Interviewer: The site on this bacterial ArsR family transcriptional regulator mixes arginines and polar groups with exposed hydrophobic side chains. How does a minibinder satisfy those charges while covering the greasy patches? Here are the sequences.

Target: MTAQNIQDDLSAPDTLELRAKLFRGLSDPSRLTILDALVSDERNVQEIVGHTGLGQPNVSNHLRCLLECGLVSRRSKGRFVRYRLADRRVADLIRDAGQLLASTANGVDACQSYTD

Starting binder: PTLKEAKDLIDKYPYKKDALELLDEVVEQAKEYGLDEEMEQNALGDFEVYPISEDDWEIVFEAIKAEVAASQ

In silico complex, binder last:
């Protein structure tokens, strides 16, 4: 239900369903680990593999998805193609989730409402 | 294999626009900085972002090497 008295963004594409889809995309542990590796700096593929401990095909597959949805971008820099978070707000979201867990991790861990 | 042949192979795939951009970037990097083993190993991970067959990526990578060698 629309709350017309809110001073928020009136953009038509920004629906709660679309935000829910965004969060489902972020819930993959491997994908989230890759995003976390990019919070502090841009990295080439080998650096992401080393930082995350994931296999290279797995990293590359998630990078494709992240590039397609616009959460990650890439550029040539020096001798390597490097990947980075496409928007500072992606980094902010990841950091805020970590800060929230500083006070609520036990509740999240124990929550029986999650099906997986 | 030539760079044109490599581009023709990539053009058959759904992610062709992004894969062709990546190819151009890697070729230019290799011409500017040289192409050493570390760059080759890292570039394999970059190309794997786009699901093209292993055989076709092998051809593409050999075309990159040939193009860089010709430019020396």
């Amino acid at each position: 239900m629309t709350a017309q008295n809110i001073q928020d963004d009136l953009s038509a594409p920004d629906t709660l369903e679309l935000r829910a889809k965004l969060f489902r995309g972020l819930s993959d542990p491997s994908r989230l680990t890759i995003l976390d590796a990019l919070v502090s700096d841009e990295r080439n593929v080998q650096e992401i593999v080393g930082h995350t401990g994931l296999g290279q095909p797995n990293v590359s597959n998630h990078l494709r998805c992240l590039l397609e949805c616009g959460l990650v971008s890439r550029r040539s820099k020096g001798r390597f193609v490097r990947y980075r978070l496409a928007d500072r707000r992606v980094a902010d979201l990841i950091r805020d989730a970590g800060q929230l867990l500083a006070s609520t991790a036990n509740g999240v861990d124990a929550c029986q409402s999650y099906t997986d | 294999p030539t760079l044109k042949e490599a581009k023709d192979l990539i053009d058959k795939y759904p992610y062709k626009k992004d894969a062709l951009e990546l190819l151009d970037e890697v070729v230019e990097q290799a011409k500017e900085y040289g192409l050493d083993e570390e760059m080759e190993q890292n570039a394999l991970g970059d190309f794997e972002v786009y699901p093209i067959s292993e055989d076709d990526w092998e051809i593409v990578f050999e075309a990159i090497k040939a193009e860089v060698a010709a430019s020396q």

Designer: The binder approaches with its second and third helices and nearby loops, facing helices, strands and a loop of the target. All structures and binding effects here come from a prediction model, not from laboratory measurement.

Interviewer: The first mutant of the binder has Q29->L, E48->Q and E58->K. How does it fare?

Designer: It is predicted to bind better, and becomes the running best. In helix 2, Q29 hydrogen bonds to the backbone of target G78 and F80; leucine gives that up and rests against target S76, R79 and F80. Q48 keeps the hydrogen bond to target Q56, and position 58 stays off the interface. Nonpolar cover may help, but no mutation is isolated.

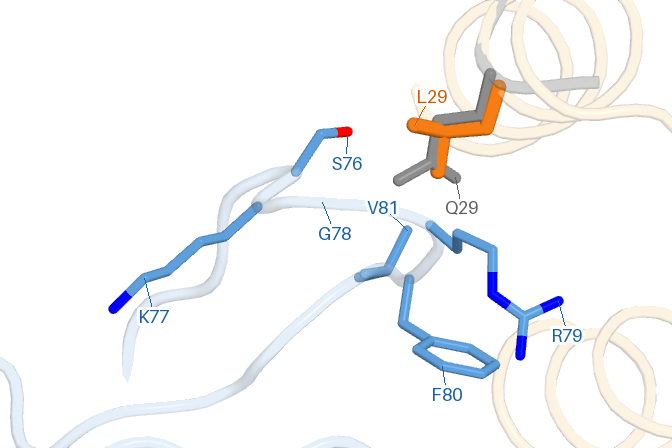
Q29->L beside target S76, R79 and F80, with the old side chain gray, the new one orange and target residues blue. Only one of the repeated predictions is pictured each time, with dashes for its possible hydrogen bonds; the text goes by what most predictions agree on, which may be fewer bonds.

Interviewer: What does D36->S do on top of that?

Designer: Predicted binding improves, so it carries forward. This loop position loses its salt bridge to target R79, and serine finds no lasting partner. Binder E25 gains a salt bridge to target R74 while other contacts fade, so the contacts don't clearly explain the gain.

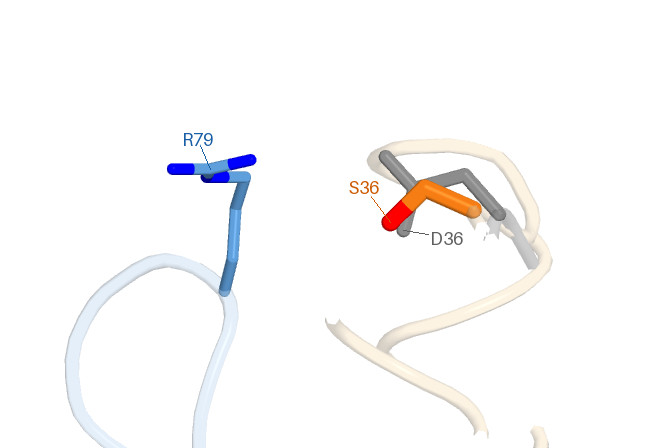
D36->S with target R79.

Interviewer: And E21->Q, L22->D, E25->Q and N42->Y?

Designer: That mutant is predicted to bind far worse, and the model cannot place it reliably. In the running best, L22 and E25 engage target R74, which E21 only grazes. N42, in helix 3, hydrogen bonds to the backbone of target V45 and Q46. Neutralizing E25 or crowding that backbone with tyrosine could each be costly.

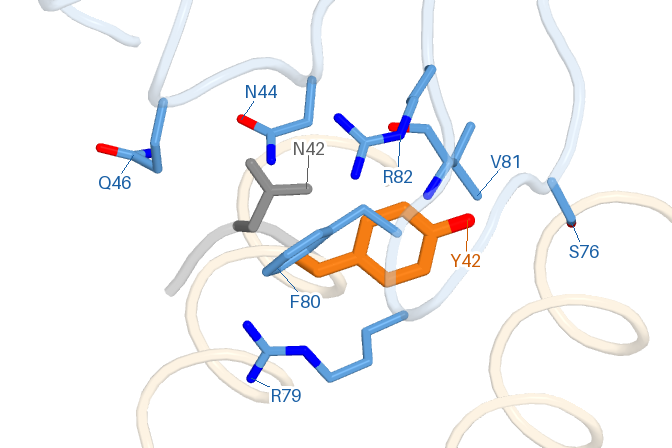
N42->Y among target N44, Q46 and F80.

Interviewer: How about Y15->R, D18->E, Y33->Q and V49->Q?

Designer: Binding is expected to be much worse, with no dependable pose. The binder's Y15 lies against target R64 and E68, Y33 against G78 and R79, and V49 against S60, L63 and R64. Flexible polar replacements plausibly fit these surfaces poorly. D18's hydrogen bond to target R74 involves backbone, so its mutation is harder to judge.

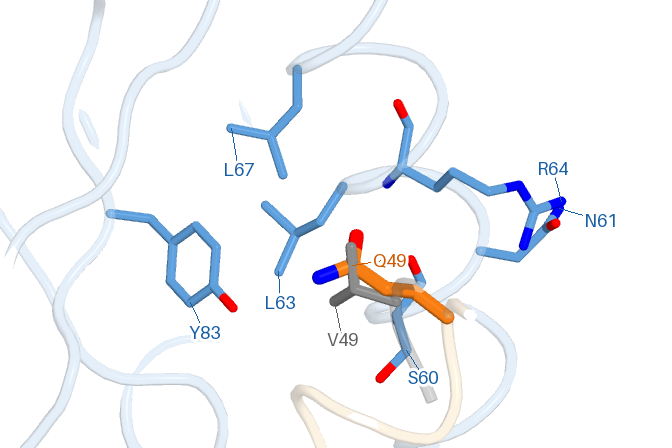
V49->Q near target S60, L63 and R64.

Interviewer: What happens with L29->A, Y33->N and N42->D?

Designer: The prediction is far worse binding, and the placement is uncertain. Shrinking L29 and Y33 would uncover the target's loop around R79. Aspartate matches asparagine's size, but cannot donate the side-chain hydrogen bonds that a backbone carbonyl needs.

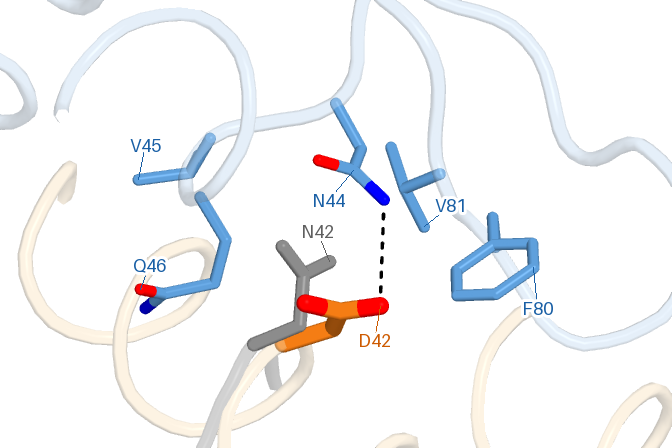
N42->D beside target N44, V45 and Q46.

Interviewer: Take Y15->D, E38->S and Q48->A.

Designer: This one is predicted to bind much worse. Y15's hydrogen bond to target E68 gives way to an aspartate near that same acid, which suggests repulsion. E38 loses its salt bridge to target R79 and its contact with F80, though serine makes a backbone hydrogen bond with target Q46. A48 hardly reaches target Q56, and the binder's E25 loses its salt bridge.

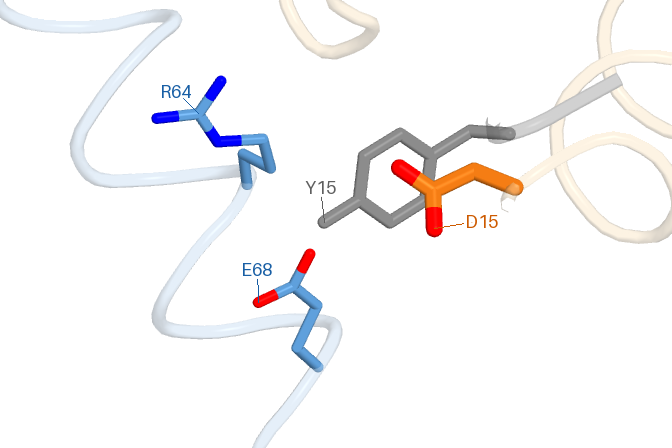
Y15->D with target R64 and E68.

Interviewer: Where do L29->E, E38->W and V49->N lead?

Designer: To far worse predicted binding, without a trustworthy arrangement. The binder's L29 and V49 turn polar where they touch target F80 and L63, while tryptophan removes an acid paired with target R79. The polarity seems mismatched at each place.

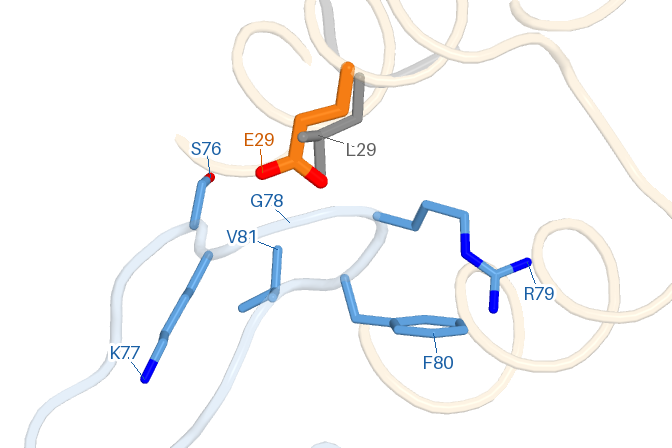
L29->E near target S76, R79 and F80.

Interviewer: And D18->S, E25->R and L29->F together?

Designer: The model predicts much worse binding and settles on no clear pose. E25 pairs with target R74, so arginine would turn attraction into repulsion. Phenylalanine may be too bulky for leucine's place, but neither it nor the serine is judged alone.

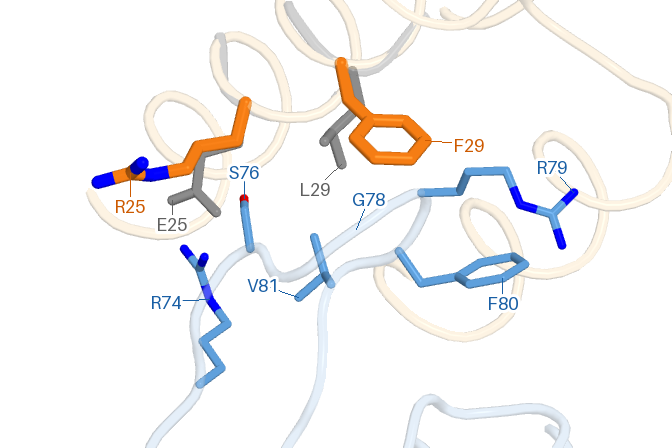
L29->F and E25->R facing target R74, S76 and F80.

Interviewer: What about L44->F, G45->D and D46->Y, all in helix 3?

Designer: They are predicted to bind far worse, leaving the pose unresolved. L44 only brushes target Q56. G45 comes close enough for a backbone hydrogen bond with target S60, so a side chain may not fit there. D46 hydrogen bonds to target Y83, and tyrosine would put a large ring in that acid's place.

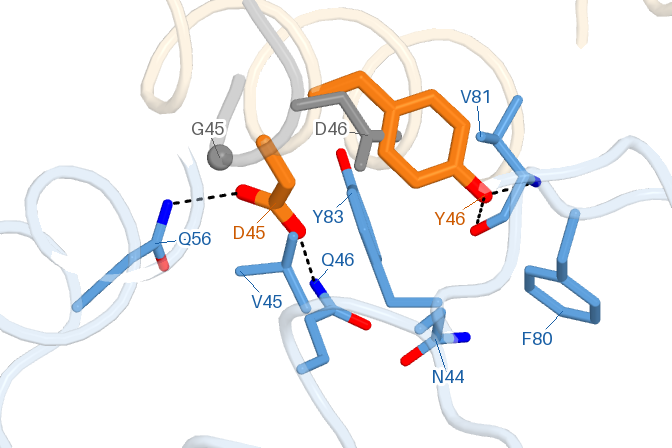
D46->Y and G45->D near target Q56, V81 and Y83.

Interviewer: Suppose the mutations are Y15->D, N42->D, G45->K and V49->A.

Designer: Expect much worse binding, says the model, which finds no convincing placement. The aspartates would bring back the likely problems near target E68 and the V45 backbone. Lysine adds bulk where glycine allows a close approach, and alanine offers less surface to target L63.

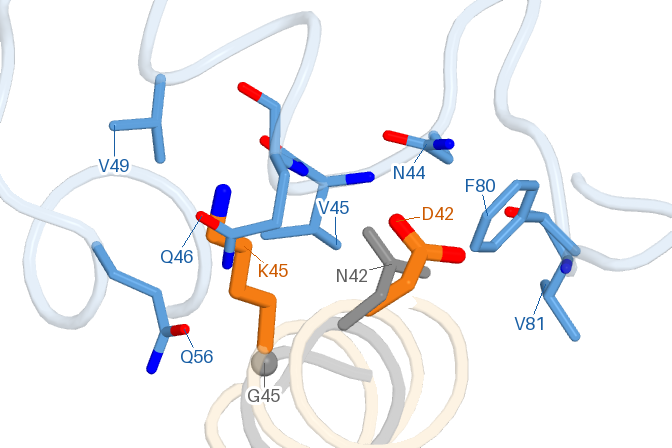
N42->D and G45->K near target V45, Q46 and Q56.

Interviewer: How do D18->H, E25->D, L29->K and Y50->R compare?

Designer: Far worse binding is predicted than for the running best, and the geometry is unsettled. The binder's D18, E25 and Y50 all engage target R74. Aspartate keeps E25's charge with less reach, while R50 and K29 would add positive charge near target R74 and R79.

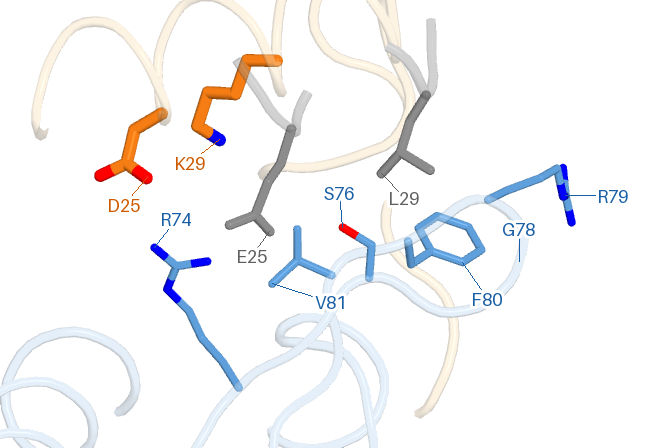
L29->K and E25->D beside target R74, R79 and F80.

Interviewer: What does Y33->F do alone?

Designer: It is predicted to bind far worse. Only a hydroxyl goes, and the ring still lies against target G78 and R79. Elsewhere, binder E25 loses its bonds to target R74 and S76, and binder V49 leaves target L63. The local contacts don't explain why.

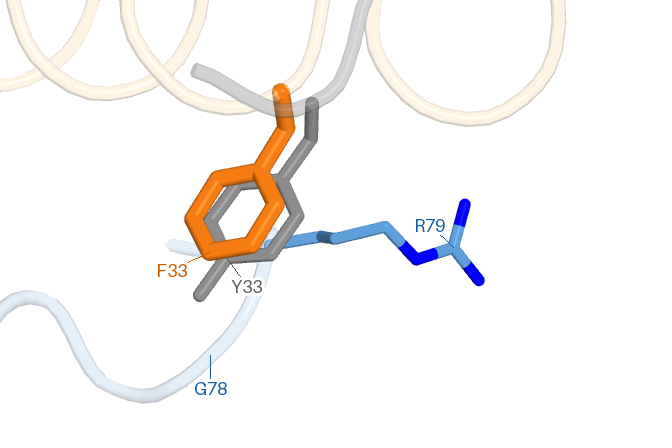
Y33->F against target G78 and R79.

Interviewer: And Y15->H, N42->I and V49->D?

Designer: Computed binding is much worse, with no reliable docking. Isoleucine has no amide to offer the backbone of target V45 and Q46, aspartate would put a charge against target L63, and histidine may fall short of target E68.

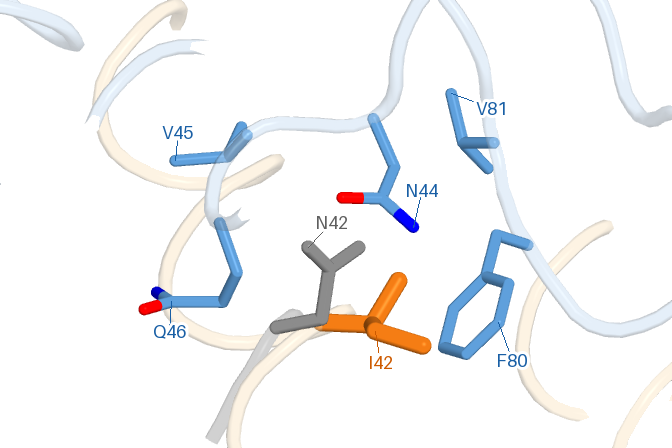
N42->I beside target N44, V45 and Q46.

Interviewer: Consider D18->G, E38->K, M39->Q and Y50->R.

Designer: This mutant is predicted to bind far worse, and its position on the target is unclear. K38 and R50 would face target R79 and R74 with like charges, replacing a salt bridge and a hydrogen bond. Glycine may loosen helix 2, whereas M39 has little contact to lose.

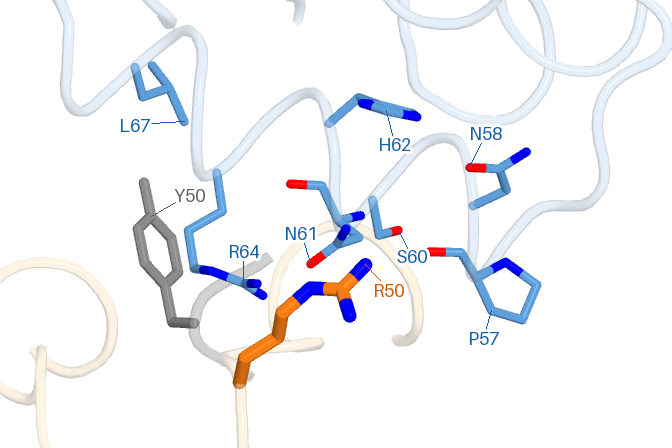
Y50->R near target S60, N61 and R64.

Interviewer: What comes of Y33->F, S36->D, M39->W and P51->E?

Designer: Better predicted binding, and a new running best. M39 only skims target R79 and F80, but tryptophan, with its broad ring and NH donor, lies against F80 and hydrogen bonds to the R79 backbone. In a binder loop, P51 scarcely meets target R64, while glutamate forms a salt bridge with it. D36 regains its bridge to target R79, and F33 keeps the ring's contacts. Alone, Y33->F hurts the prediction and removing D36 helps, so context evidently matters and credit belongs to the set.

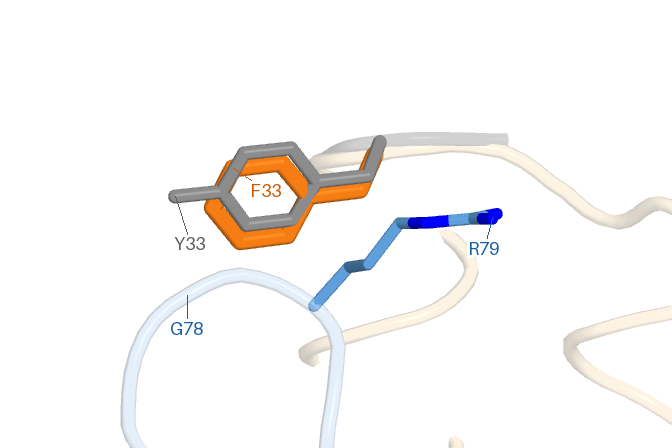
Y33->F with target G78 and R79.

Interviewer: From there, what about L22->Y, F33->W, E38->L and E51->R?

Designer: They are predicted to bind much worse, and no pose is convincing. The binder gives up the acids paired with target R79 and R64, and R51 could repel the latter. Larger rings might also crowd target R74 and G78.

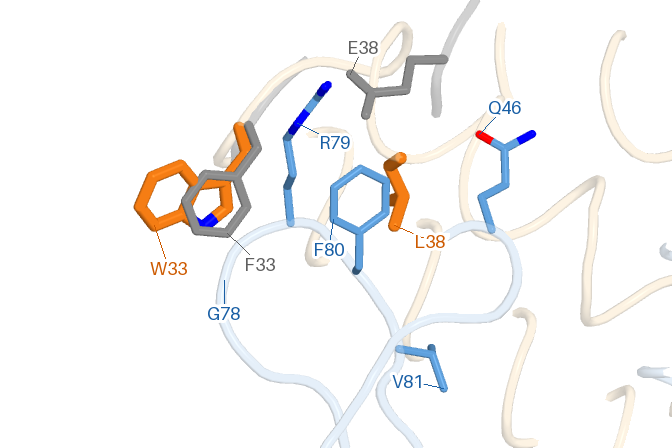
E38->L and F33->W near target G78, R79 and F80.

Interviewer: And D46->L by itself?

Designer: Predicted binding is far worse. Leucine touches target V45, V81 and Y83, but loses aspartate's hydrogen bond to Y83. Binder W39 also loses its hold on target R79 and F80, and binder Q41 its backbone hydrogen bond with target Q56. The polar link seems to position the helix in a way that extra hydrophobic contact cannot.

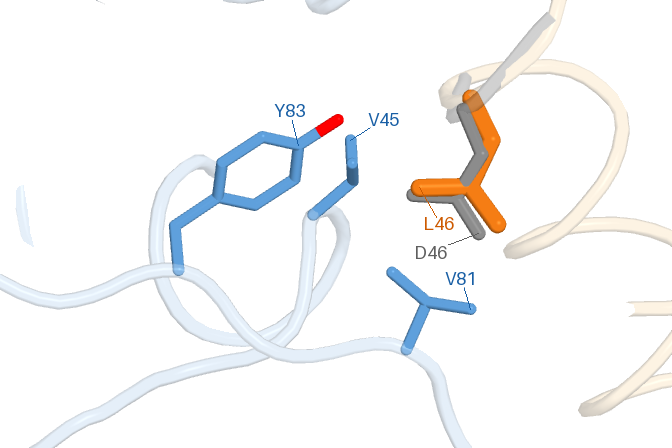
D46->L among target V45, V81 and Y83.

Interviewer: Which design comes out best overall?

Designer: The one carrying Q29->L, Y33->F, M39->W, E48->Q, P51->E and E58->K, with D36 restored. It is predicted to bind far better than the start, with a confidently modelled interface.

Final binder: PTLKEAKDLIDKYPYKKDALELLDEVVELAKEFGLDEEWEQNALGDFQVYEISEDDWKIVFEAIKAEVAASQ

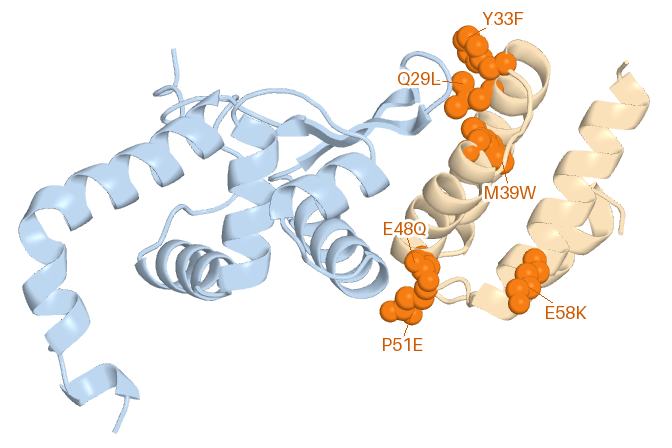
The final complex, with the target pale blue, the binder pale orange and side chains that differ from the start as orange spheres.

Interviewer: So what does this target want from a binder?

Designer: The predictions favor acids facing its arginines: binder E25 at target R74, E38 at R79 and E51 at R64. Binder D36 also pairs with target R79 but appears optional. They favor nonpolar cover from binder L29, F33 and W39 over the target's stretch from S76 to F80, from L22 at target R74, and from V49 at target L63.

They also favor well-placed hydrogen bonding groups: binder Y15 to target E68, N42 to the V45 and Q46 backbone, D46 to Y83, and Y50 to R74. Binder G45 probably needs to stay small.

They disfavor positive charges facing the arginines, an acid beside target E68, polar replacements for binder L29 or V49, and leucine in place of binder D46. Most of this is inferred from combined mutations, and even a lost hydroxyl can fare differently depending on what changes with it.